# Side-chain replacements in a nanobody against ENPP4

The target is human ENPP4 (UniProt Q9Y6X5): LPPKLLLVSFDGFRADYLKNYEFPHLQNFIKEGVLVEHVKNVFITKTFPNHYSIVTGLYEESHGIVANSMYDAVTKKHFSDSNDKDPFWWNEAVPIWVTNQLQENRSSAAAMWPGTDVPIHDTISSYFMNYNSSVSFEERLNNITMWLNNSNPPVTFATLYWEEPDASGHKYGPEDKENMSRVLKKIDDLIGDLVQRLKMLGLWENLNVIITSDHGMTQCSQDRLINLDSCIDHSYYTLIDLSPVAAILPKINRTEVYNKLKNCSPHMNVYLKEDIPNRFYYQHNDRIQPIILVADEGWTIVLNESSQKLGDHGYDNSLPSMHPFLAAHGPAFHKGYKHSTINIVDIYPMMCHILGLKPHPNNGTFGHTKCLLVDQWCI

The starting nanobody, numbered sequentially along its chain: EVQLVESGGGVVQPGRSLRLSCAASGFTFDDYAMHWVRQAPGKGLEWIGNIYHSGSTFYNPSLKSLVTISRDDSTNTLYLQMNSLRAEDTAIYYCARGYTVYFRSGDYETKFDYWGKGTLVTVSS

Backbone model:
């Protein structure tokens, strides 16, 4: 039988939630599989960029989804959550589901993973759902398991996306133990339901399952606001994205805009594009604006308004609070193995190996994930 | 059952102050941002401001100098203090419960799922 892989993301699942909350179902999954305690994600630590990095193995500057809000000055196109369907945005890379379904006798399925309802290089996932946040986890799971069990050619790669705990992390902040405990218990129950459904359908023993996330979450406060309107008039720039990484397109001389911003707050770094730290790998794409502002952890950039977010993400990817985890179970994986850290871009070449796919050029290192796999010499 | 009951309206002379109350029941009051909204005769709804459990308040900029919102979580009561009232402040004043939807992009939208019946304030000599 061809190898099969299900990739699951719970958006905004901070790595240390595993240590700070109880997850009986996820812990049973880990006990019989593998855990990577920290996944170092890509900057900026936002949803669309990091989900595309997982499935392409590329830094954001290389795959072209550089933020959740983008502007292309040449084509005058805008990208946002409600305007994400233009293939133009996605075509700078080839995601794994496209490579997979172009193989002889293989198809791909998707339940809400970012980009899977877009034709990329004229290829859309063989089975997919149009994004709709109102669709329950159970319905997403029903569609994915139906496709895994009943498709010809067989579905060998499937994705499943869920919006929590990200939404609740924004609402309550990660430090709200009571509310986050209730939210995370619900997620653990969903993981239990996932495993139980796979067992009942006879899929569990021969399916590789990865459970991961795109980023973590940090606590915000109304006491930690950076009011951009106090530093610069709106007329001097176009705002492409706001917080915690603001993307600034100057309407006047760039140096003049930079000088108005550089002393705006001690809690914000202001970068000309060419001065963005190399460790971010966030410079070499036209969609990255000429000036970016990077707030310190827990600080929020606002336009003379309050923020309704008590938790946020998008900060420096060196921050442990921005890191998700990865757990995996299945015939390709060891049982009971824990690993400390990988880079999020390392997930792509590992998945290609499991599926027997030739990876496209990418930024991942297969050697970082070898110890997770039964068919590799770890030492 | 969620209930929001406003009180304290009535006729008041220009330049005077008035305090409105909103009694909340049927939900965990501490979990919600609470809002005041008004509707002048023949006009649309106008958001006045809100208050979080933390006590943080946010106001419509055009009304900021005229109003103060407070809450007492021990009695599940929301308050609106209005000062230096003018004829144009004549309106029905509503208490509303808000909830905020957070999207995968990090954007959010606040919706009002329960409203009181309102209390009429008339500013008249």
């Amino acid at each position: 039988l061809p190898p099969k892989l299900l990739l699951v993301s719970f958006d905004g699942f901070r790595a240390d939630y595993l240590k700070n909350y109880e997850f009986p179902h996820l812990q049973n999954f880990i006990k019989e599989g593998v855990l990577v305690e920290h996944v170092k994600n890509v900057f900026i630590t936002k949803t669309f960029p990091n989900h595309y990095s997982i499935v392409t193995g590329l830094y954001e500057e290389s795959h072209g989804i550089v933020a959740n809000s983008m502007y292309d000055a040449v084509t005058k196109k805008h990208f946002s959550d409600s305007n994400d369907k233009d293939p133009f945005w996605w075509n700078e890379a080839v995601p794994i589901w496209v490579t997979n379904q172009l193989q002889e006798n293989r198809s791909s399925a998707a339940a809400m993973w970012p980009g899977t309802d877009v034709p990329i290089h004229d290829t859309i996932s063989s089975y997919f759902m149009n994004y709709n946040s109102s669709v329950s986890f159970e319905e997403r799971l029903n569609n994915i398991t139906m496709w895994l069990n009943n498709s010809n050619p067989p579905v060998t790669f499937a994705t499943l996306y869920w919006e929590e705990p990200d939404a609740s992390g924004h609402k309550y902040g990660p430090e709200d133990k009571e509310n986050m405990s209730r939210v995370l218990k619900k997620i653990d129950d969903l993981i239990g339901d996932l495993v139980q459904r796979l067992k009942m359908l006879g899929l569990w023993e021969n399916l590789n399952v990865i459970i991961t996330s795109d980023h973590g979450m940090t606590q915000c406060s109304q006491d930690r606001l950076i009011n951009l309107d106090s530093c610069i008039d709106h007329s001097y720039y176009t705002l492409i994205d706001l917080s915690p990484v603001a993307a600034i397109l100057p309407k006047i001389n760039r140096t003049e805009v930079y000088n108005k911003l550089k002393n705006c707050s001690p809690h914000m770094n202001v970068y000309l594009k060419e001065d963005i730290p190399n460790r971010f790998y966030y410079q070499h794409n036209d969609r990255i604006q000429p000036i970016i502002l990077v707030a310190d952890e827990g600080w929020t950039i606002v336009l003379n308004e309050s923020s309704q977010k008590l938790g946020d993400h998008g900060y420096d990817n060196s921050l442990p609070s921005m890191h998700p985890f990865l757990a995996a179970h299945g015939p390709a994986f060891h049982k009971g193995y824990k690993h400390s850290t990988i880079n999020i871009v390392d997930i792509y070449p590992m998945m290609c190996h499991i599926l027997g796919l030739k990876p496209h050029p990418n930024n991942g290192t297969f050697g970082h994930t070898k110890c997770l796999l039964v068919d590799q010499w770890c030492i | 059952e969620v209930q929001l009951v406003e009180s304290g309206g009535g006729v008041v002379q220009p330049g005077r102050s008035l305090r409105l109350s909103c009694a909340a029941s049927g939900f965990t009051f501490d979990d919600y941002a609470m809002h005041w909204v008004r509707q002048a005769p023949g006009k649309g709804l106008e958001w006045i401001g809100n208050i979080y459990h933390s006590g943080s308040t946010f106001y419509n900029p055009s009304l900021k100098s005229l109003v103060t919102i407070s809450r007492d979580d021990s009695t599940n009561t929301l308050y609106l203090q209005m000062n230096s009232l003018r004829a144009e402040d004549t309106a029905i004043y509503y208490c509303a419960r808000g909830y905020t939807v957070y999207f995968r992009s990090g954007d959010y939208e606040t919706k009002f799922d329960y409203w009181g019946k309102g209390t009429l304030v008339t500013v008249s000599s």

All structures and binding effects described here are computed, not measured.

## Trial 1: Y108Q

Glutamine replaces Tyr108 in the binder's CDR3 loop. The starting design has no reliably modelled position on the target, so the tyrosine's partners are unknown.

The replacement is predicted to be damaging, and the starting design remains the parent sequence, the best so far and the basis for the next trial. The variant cannot be placed reliably either, so no contact explains the loss.

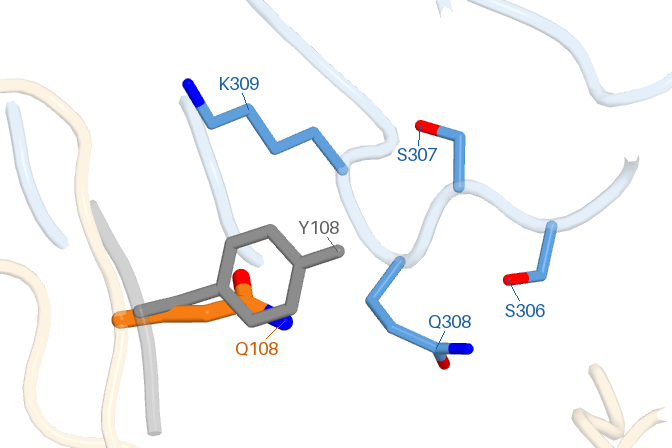
Y108Q beside target Ser306, Ser307, Gln308 and Lys309, with the old side chain gray, the new one orange and target residues blue. Only one of the repeated predictions is pictured each time, with dashes for its possible hydrogen bonds; the text follows the consensus of the predictions, so the two can differ.

## Trial 2: T57K + E109Q

Binder Thr57 in CDR2 becomes lysine, and Glu109 in CDR3 becomes glutamine. Neither original residue has known partners.

The pair is predicted to be damaging and is dropped. Both replacements shift the binder toward positive charge, but its position stays uncertain and the cause is unclear.

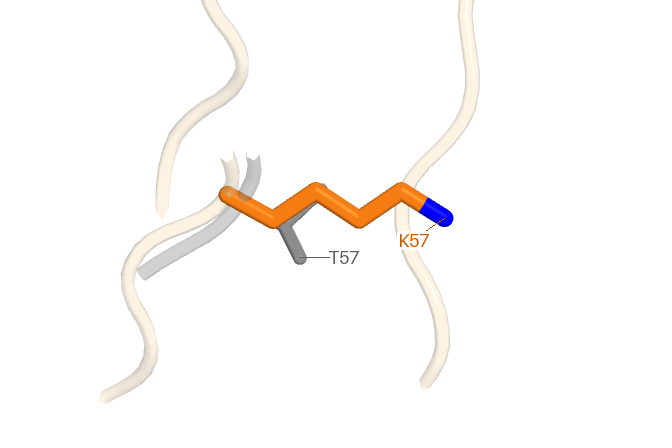
T57K, with the old binder laid onto the new pose and no target residue near enough to draw.

## Trial 3: F103L + E109Q

Within CDR3, leucine replaces the aromatic Phe103 and glutamine replaces Glu109, again with no original contacts to consult.

This combination is also predicted to be damaging, and the parent sequence stands. Without a dependable complex, neither replacement can be singled out.

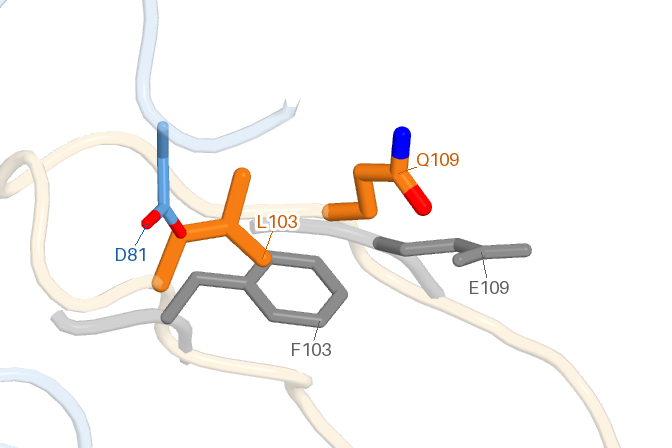
F103L + E109Q, shown with target Asp81.

## Trial 4: R104V + S105R + Y108L

This trial puts valine at Arg104, arginine at Ser105 and leucine at Tyr108, moving a positive charge one step along CDR3. What the original residues touch is unresolved.

The prediction is that the set is damaging, so it is discarded. No trustworthy interface emerges to show why.

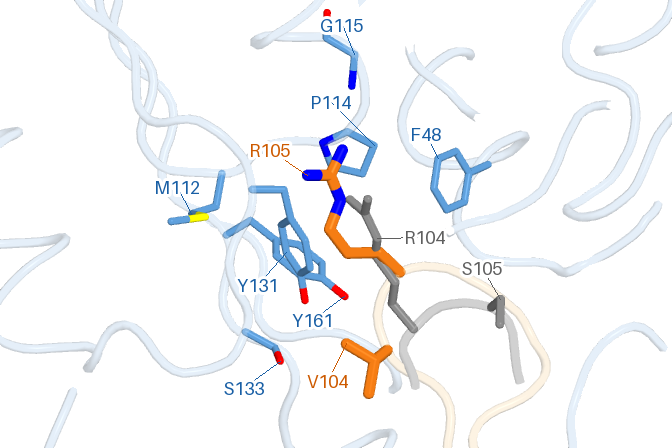
R104V + S105R with target Phe48, Met112, Pro114, Gly115, Tyr131, Ser133 and Tyr161.

## Trial 5: H53E + D107E + E109Q

Glutamate replaces both His53 in CDR2 and Asp107 in CDR3, while Glu109 becomes glutamine. None has assignable contacts beforehand.

Together they are predicted to be tolerated, leaving the design about level with the parent sequence, which is retained. The binder's placement is still uncertain.

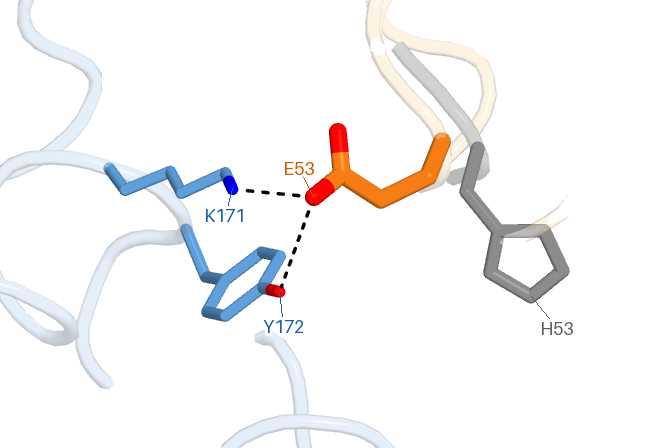
H53E near target Lys171 and Tyr172, with the old binder laid onto the new pose.

## Trial 6: H53E + D107E + E109K

Binder His53 and Asp107 again become glutamate, and Glu109 now becomes lysine. Their original partners remain unknown.

This set is predicted to be advantageous and becomes the parent sequence. The binder now takes a well-defined position, in which Glu53 forms a salt bridge with target Lys171 and a hydrogen bond to target Tyr172. A carboxylate suits this pairing of a positive charge and a hydrogen-bond donor.

Yet only position 109 separates this variant from that of trial 5, so lysine there makes the difference in this background. Neither Lys109 nor Glu107 contacts the target consistently, which suggests an indirect effect, perhaps through charge or loop shape.

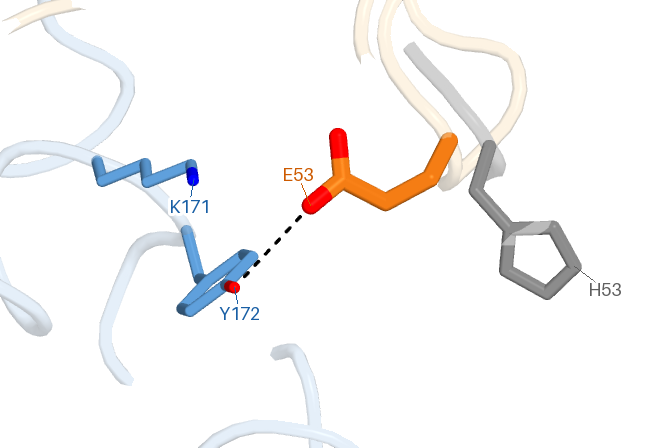
H53E with target Lys171 and Tyr172, the old binder superimposed on the new pose.

## Trial 7: T57R + Y99E + Y102W + F103L + K109Q

One CDR2 replacement accompanies four in CDR3. Binder Tyr102 lies against target Ala167, His170, Lys171 and Lys309 and hydrogen-bonds to the backbone of target Gln308. Binder Thr57 only grazes target Gln222, and Phe103 brushes target Asp81 and Asp166. Tyr99 and Lys109 have no lasting partners.

The combination is predicted to be strongly advantageous, and all five replacements are carried forward. Trp102 occupies the tyrosine's site without its hydrogen bond, Leu103 keeps the same glancing contacts, and Arg57, Glu99 and Gln109 hold none. Elsewhere, binder Arg104 gains hydrogen bonds with target Asp81, binder Pro61 meets target Ser306, and Glu53 loses its bond to target Tyr172.

The larger indole may cover the target's helix better, but this trial cannot divide the credit. It does show that Lys109 is dispensable in the new background.

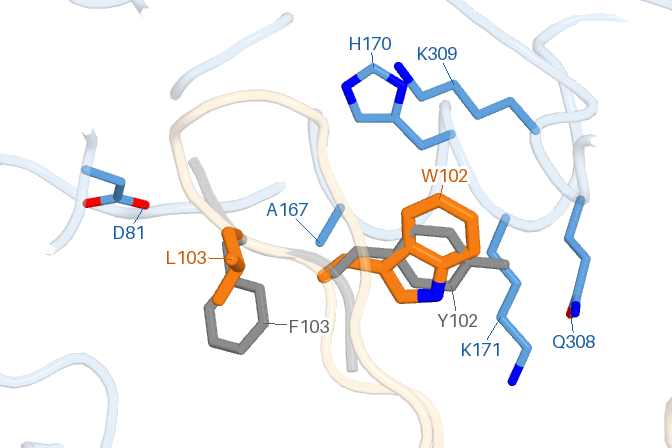
Y102W + F103L among target Asp81, Ala167, His170, Lys171, Gln308 and Lys309.

## Trial 8: F58T + R104Y + Y108S

In CDR2, Phe58 rests against target Gln222, Ser307, Gln308 and Leu310. In CDR3, Tyr108 covers target Gln308 and Lys309 and hydrogen-bonds to the Gln308 backbone. Binder Arg104 forms salt bridges with target Asp81 and Asp84 beside a cluster of aromatic rings. The trial makes Phe58 threonine, Arg104 tyrosine and Tyr108 serine.

The result is predicted to be severely damaging and is not kept. The binder loses its defined position altogether. Removing aromatic surface and charge pairing at once is a plausible cause, although the individual costs cannot be separated.

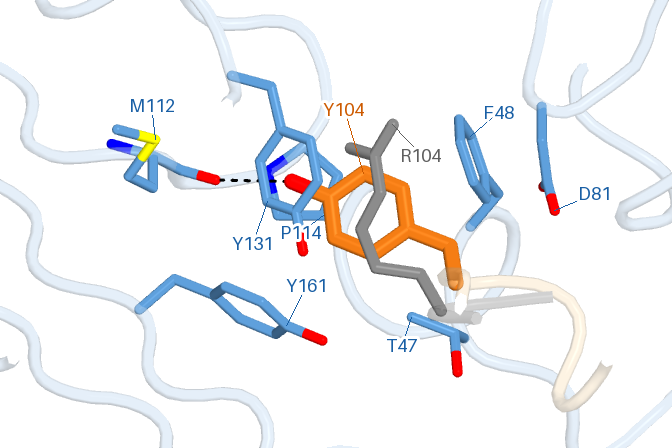
R104Y with target Thr47, Phe48, Asp81, Met112, Pro114, Tyr131 and Tyr161.

## Trial 9: R57K + K111G

Lysine replaces Arg57 in CDR2, and glycine replaces Lys111 in CDR3. Neither original side chain has a persistent target contact.

The pair is predicted to be severely damaging, leaving the parent sequence in place. The complex can no longer be modelled reliably, which direct contacts do not explain. Glycine allows much more backbone freedom and might loosen CDR3.

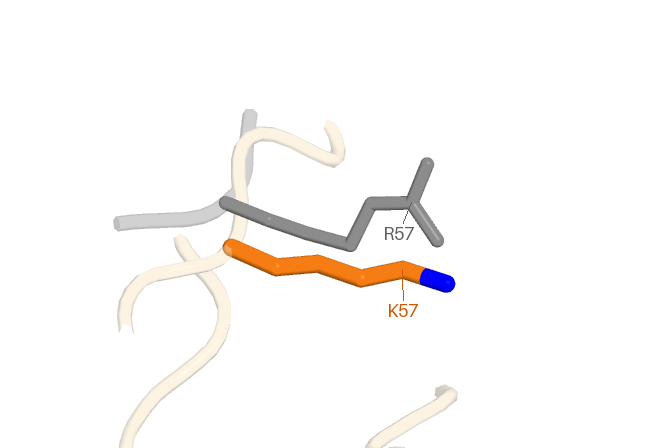
R57K, with no target residue close enough to draw.

## Trial 10: R57K + V101Y

Binder Arg57 again becomes lysine, this time alongside tyrosine in place of CDR3 Val101. Both original residues lack regular partners on the target.

These replacements are predicted to be tolerated, with no clear gain, so the parent sequence is unchanged. Neither new residue engages the target consistently. Since Lys57 is acceptable here, K111G is the likelier source of the loss in trial 9.

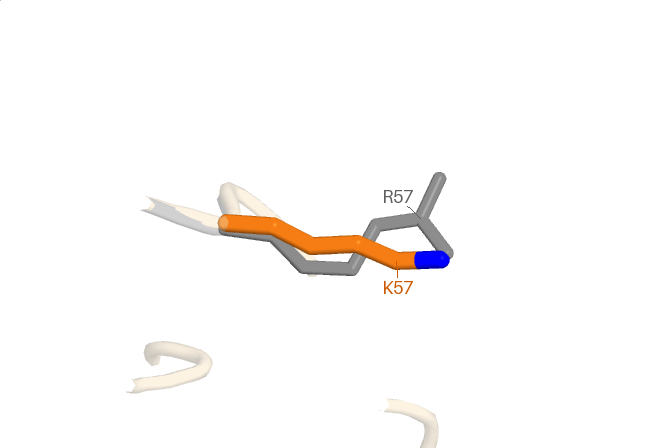
R57K, with no target residue within drawing range.

## Trial 11: S54T + T110I

Threonine replaces CDR2 Ser54, which only skims target Tyr172 and Asn179. Isoleucine replaces CDR3 Thr110, which has no stable contact.

The pair is predicted to be advantageous and enters the parent sequence. Thr54 now sits against target Tyr172, and Ile110 against target Gln308. Binder Trp102 also reaches Gln308, while Pro61 leaves target Ser306. Both replacements add nonpolar bulk that probably fills small gaps, though either could supply most of the benefit.

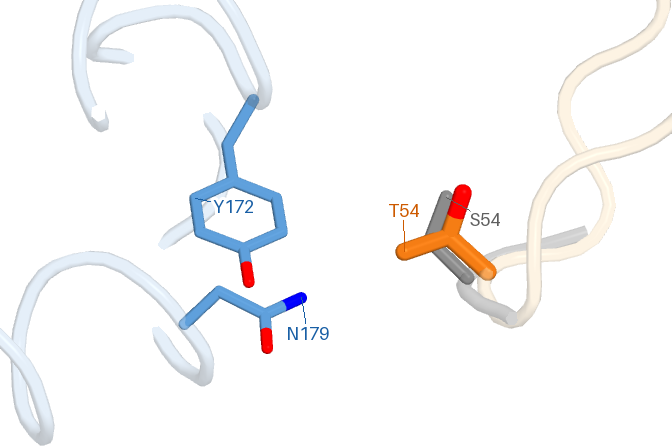
S54T beside target Tyr172 and Asn179.

## Trial 12: R104F

Phenylalanine replaces CDR3 Arg104. The arginine lies against target Phe48, Asp81, Tyr131 and Tyr161, hydrogen-bonds with Thr47 and Asp81, and forms salt bridges with Asp81 and Asp84. It also sits near the like charge of target Lys85.

This single replacement is predicted to be severely damaging and is rejected. Phe104 nestles among target Phe48, Pro114, Tyr131 and Tyr161, but the salt bridges and hydrogen bonds disappear. Among other shifts, binder Ser105 trades packing against target Asp81 for Phe48, and binder Gly106 loses its backbone hydrogen bond to target Lys309.

The site appears to need charge pairing despite its aromatic lining. Ring contacts and any relief of repulsion from Lys85 seem insufficient to compensate, a reading consistent with the tyrosine variant in trial 8.

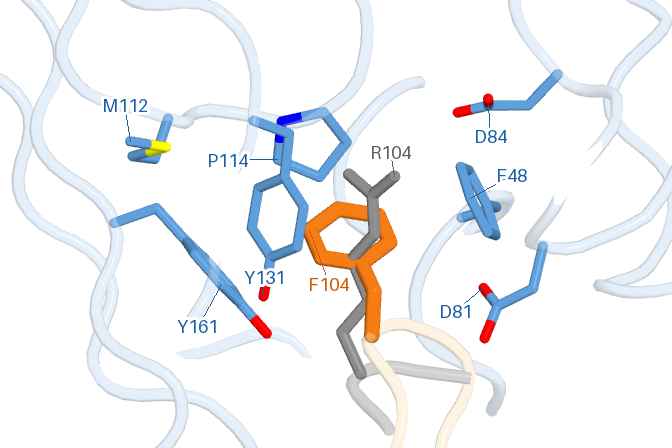
R104F among target Phe48, Asp81, Asp84, Met112, Pro114, Tyr131 and Tyr161.

## Trial 13: T54S + R57H + I110T

Binder Thr54 and Ile110, which touch target Tyr172 and Gln308 respectively, return to serine and threonine. Arg57, which lacks a consistent partner, becomes histidine.

The set is predicted to be severely damaging, and the parent sequence stays. His57 makes a backbone hydrogen bond to target Gln222, but positions 54 and 110 disengage, and Trp102 loses contact with target Gln308. Undoing the packing gained in trial 11 probably explains part of the decline. Because the loss is larger than that gain, histidine may carry a cost of its own.

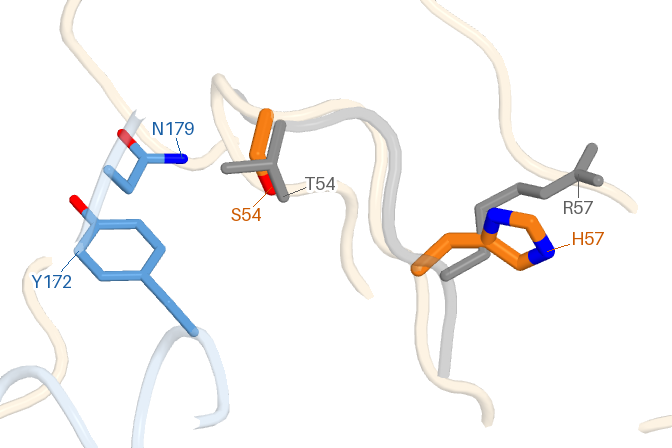
T54S + R57H, shown with target Tyr172 and Asn179.

## Trial 14: W102Y

CDR3 Trp102, which rests on target Ala167, His170, Lys171, Gln308 and Lys309, returns to tyrosine.

The reversal is predicted to be damaging, so tryptophan stays. Tyr102 keeps most of these neighbors but exchanges packing against Gln308 for a hydrogen bond to its backbone. Binder Trp47, Pro61 and Tyr108 gain contacts along the same target loop, while Arg104 loses its backbone hydrogen bond to target Asp81. This isolated comparison suggests that the broad indole surface is worth more here than tyrosine's hydrogen bond.

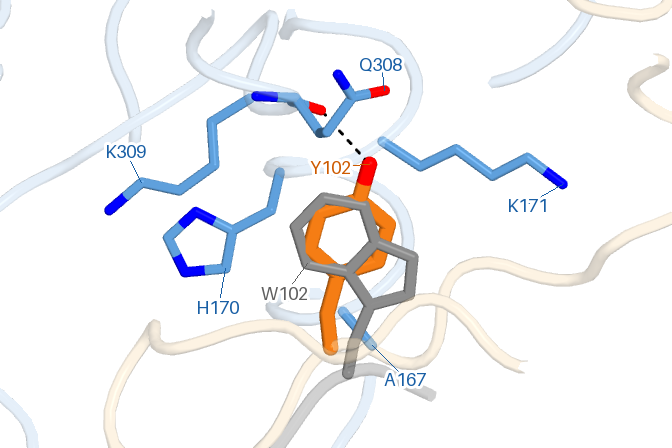
W102Y among target Ala167, His170, Lys171, Gln308 and Lys309.

## H53E + S54T + T57R + Y99E + Y102W + F103L + D107E + E109Q + T110I

The best design overall comes from trial 11, and its accumulated replacements are predicted to be strongly advantageous relative to the start.

Its sequence is: EVQLVESGGGVVQPGRSLRLSCAASGFTFDDYAMHWVRQAPGKGLEWIGNIYETGSRFYNPSLKSLVTISRDDSTNTLYLQMNSLRAEDTAIYYCARGETVWLRSGEYQIKFDYWGKGTLVTVSS

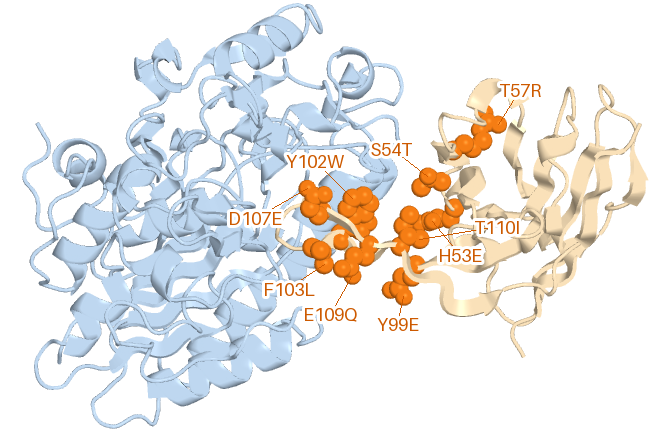
The final complex, with the target pale blue, the binder pale orange and side chains that differ from the start as orange spheres.

The predictions favor arginine at binder position 104, where it pairs with target Asp81 and Asp84 while lying against aromatic rings. They also favor tryptophan over tyrosine at 102, spanning the target's helix around His170 and its loop at Gln308 and Lys309. Single replacements support both preferences.

Evidence from combined replacements favors an acidic side chain at binder position 53 facing target Lys171, threonine at 54 against Tyr172, and isoleucine at 110 against Gln308. It also favors keeping aromatic rings at 58 and 108 along the target's Gln308 loop. In the final model, binder Asn50 and Tyr52 hydrogen-bond to that same glutamine, Ser105 to target Asn68 and Asp81, and Gly106 to target Lys309.

The predictions argue against exchanging the charge at 104 for an aromatic ring, shrinking the side chains that cover the Gln308 loop, and probably placing glycine at 111, where a residue with no lasting target contact may still help to shape CDR3.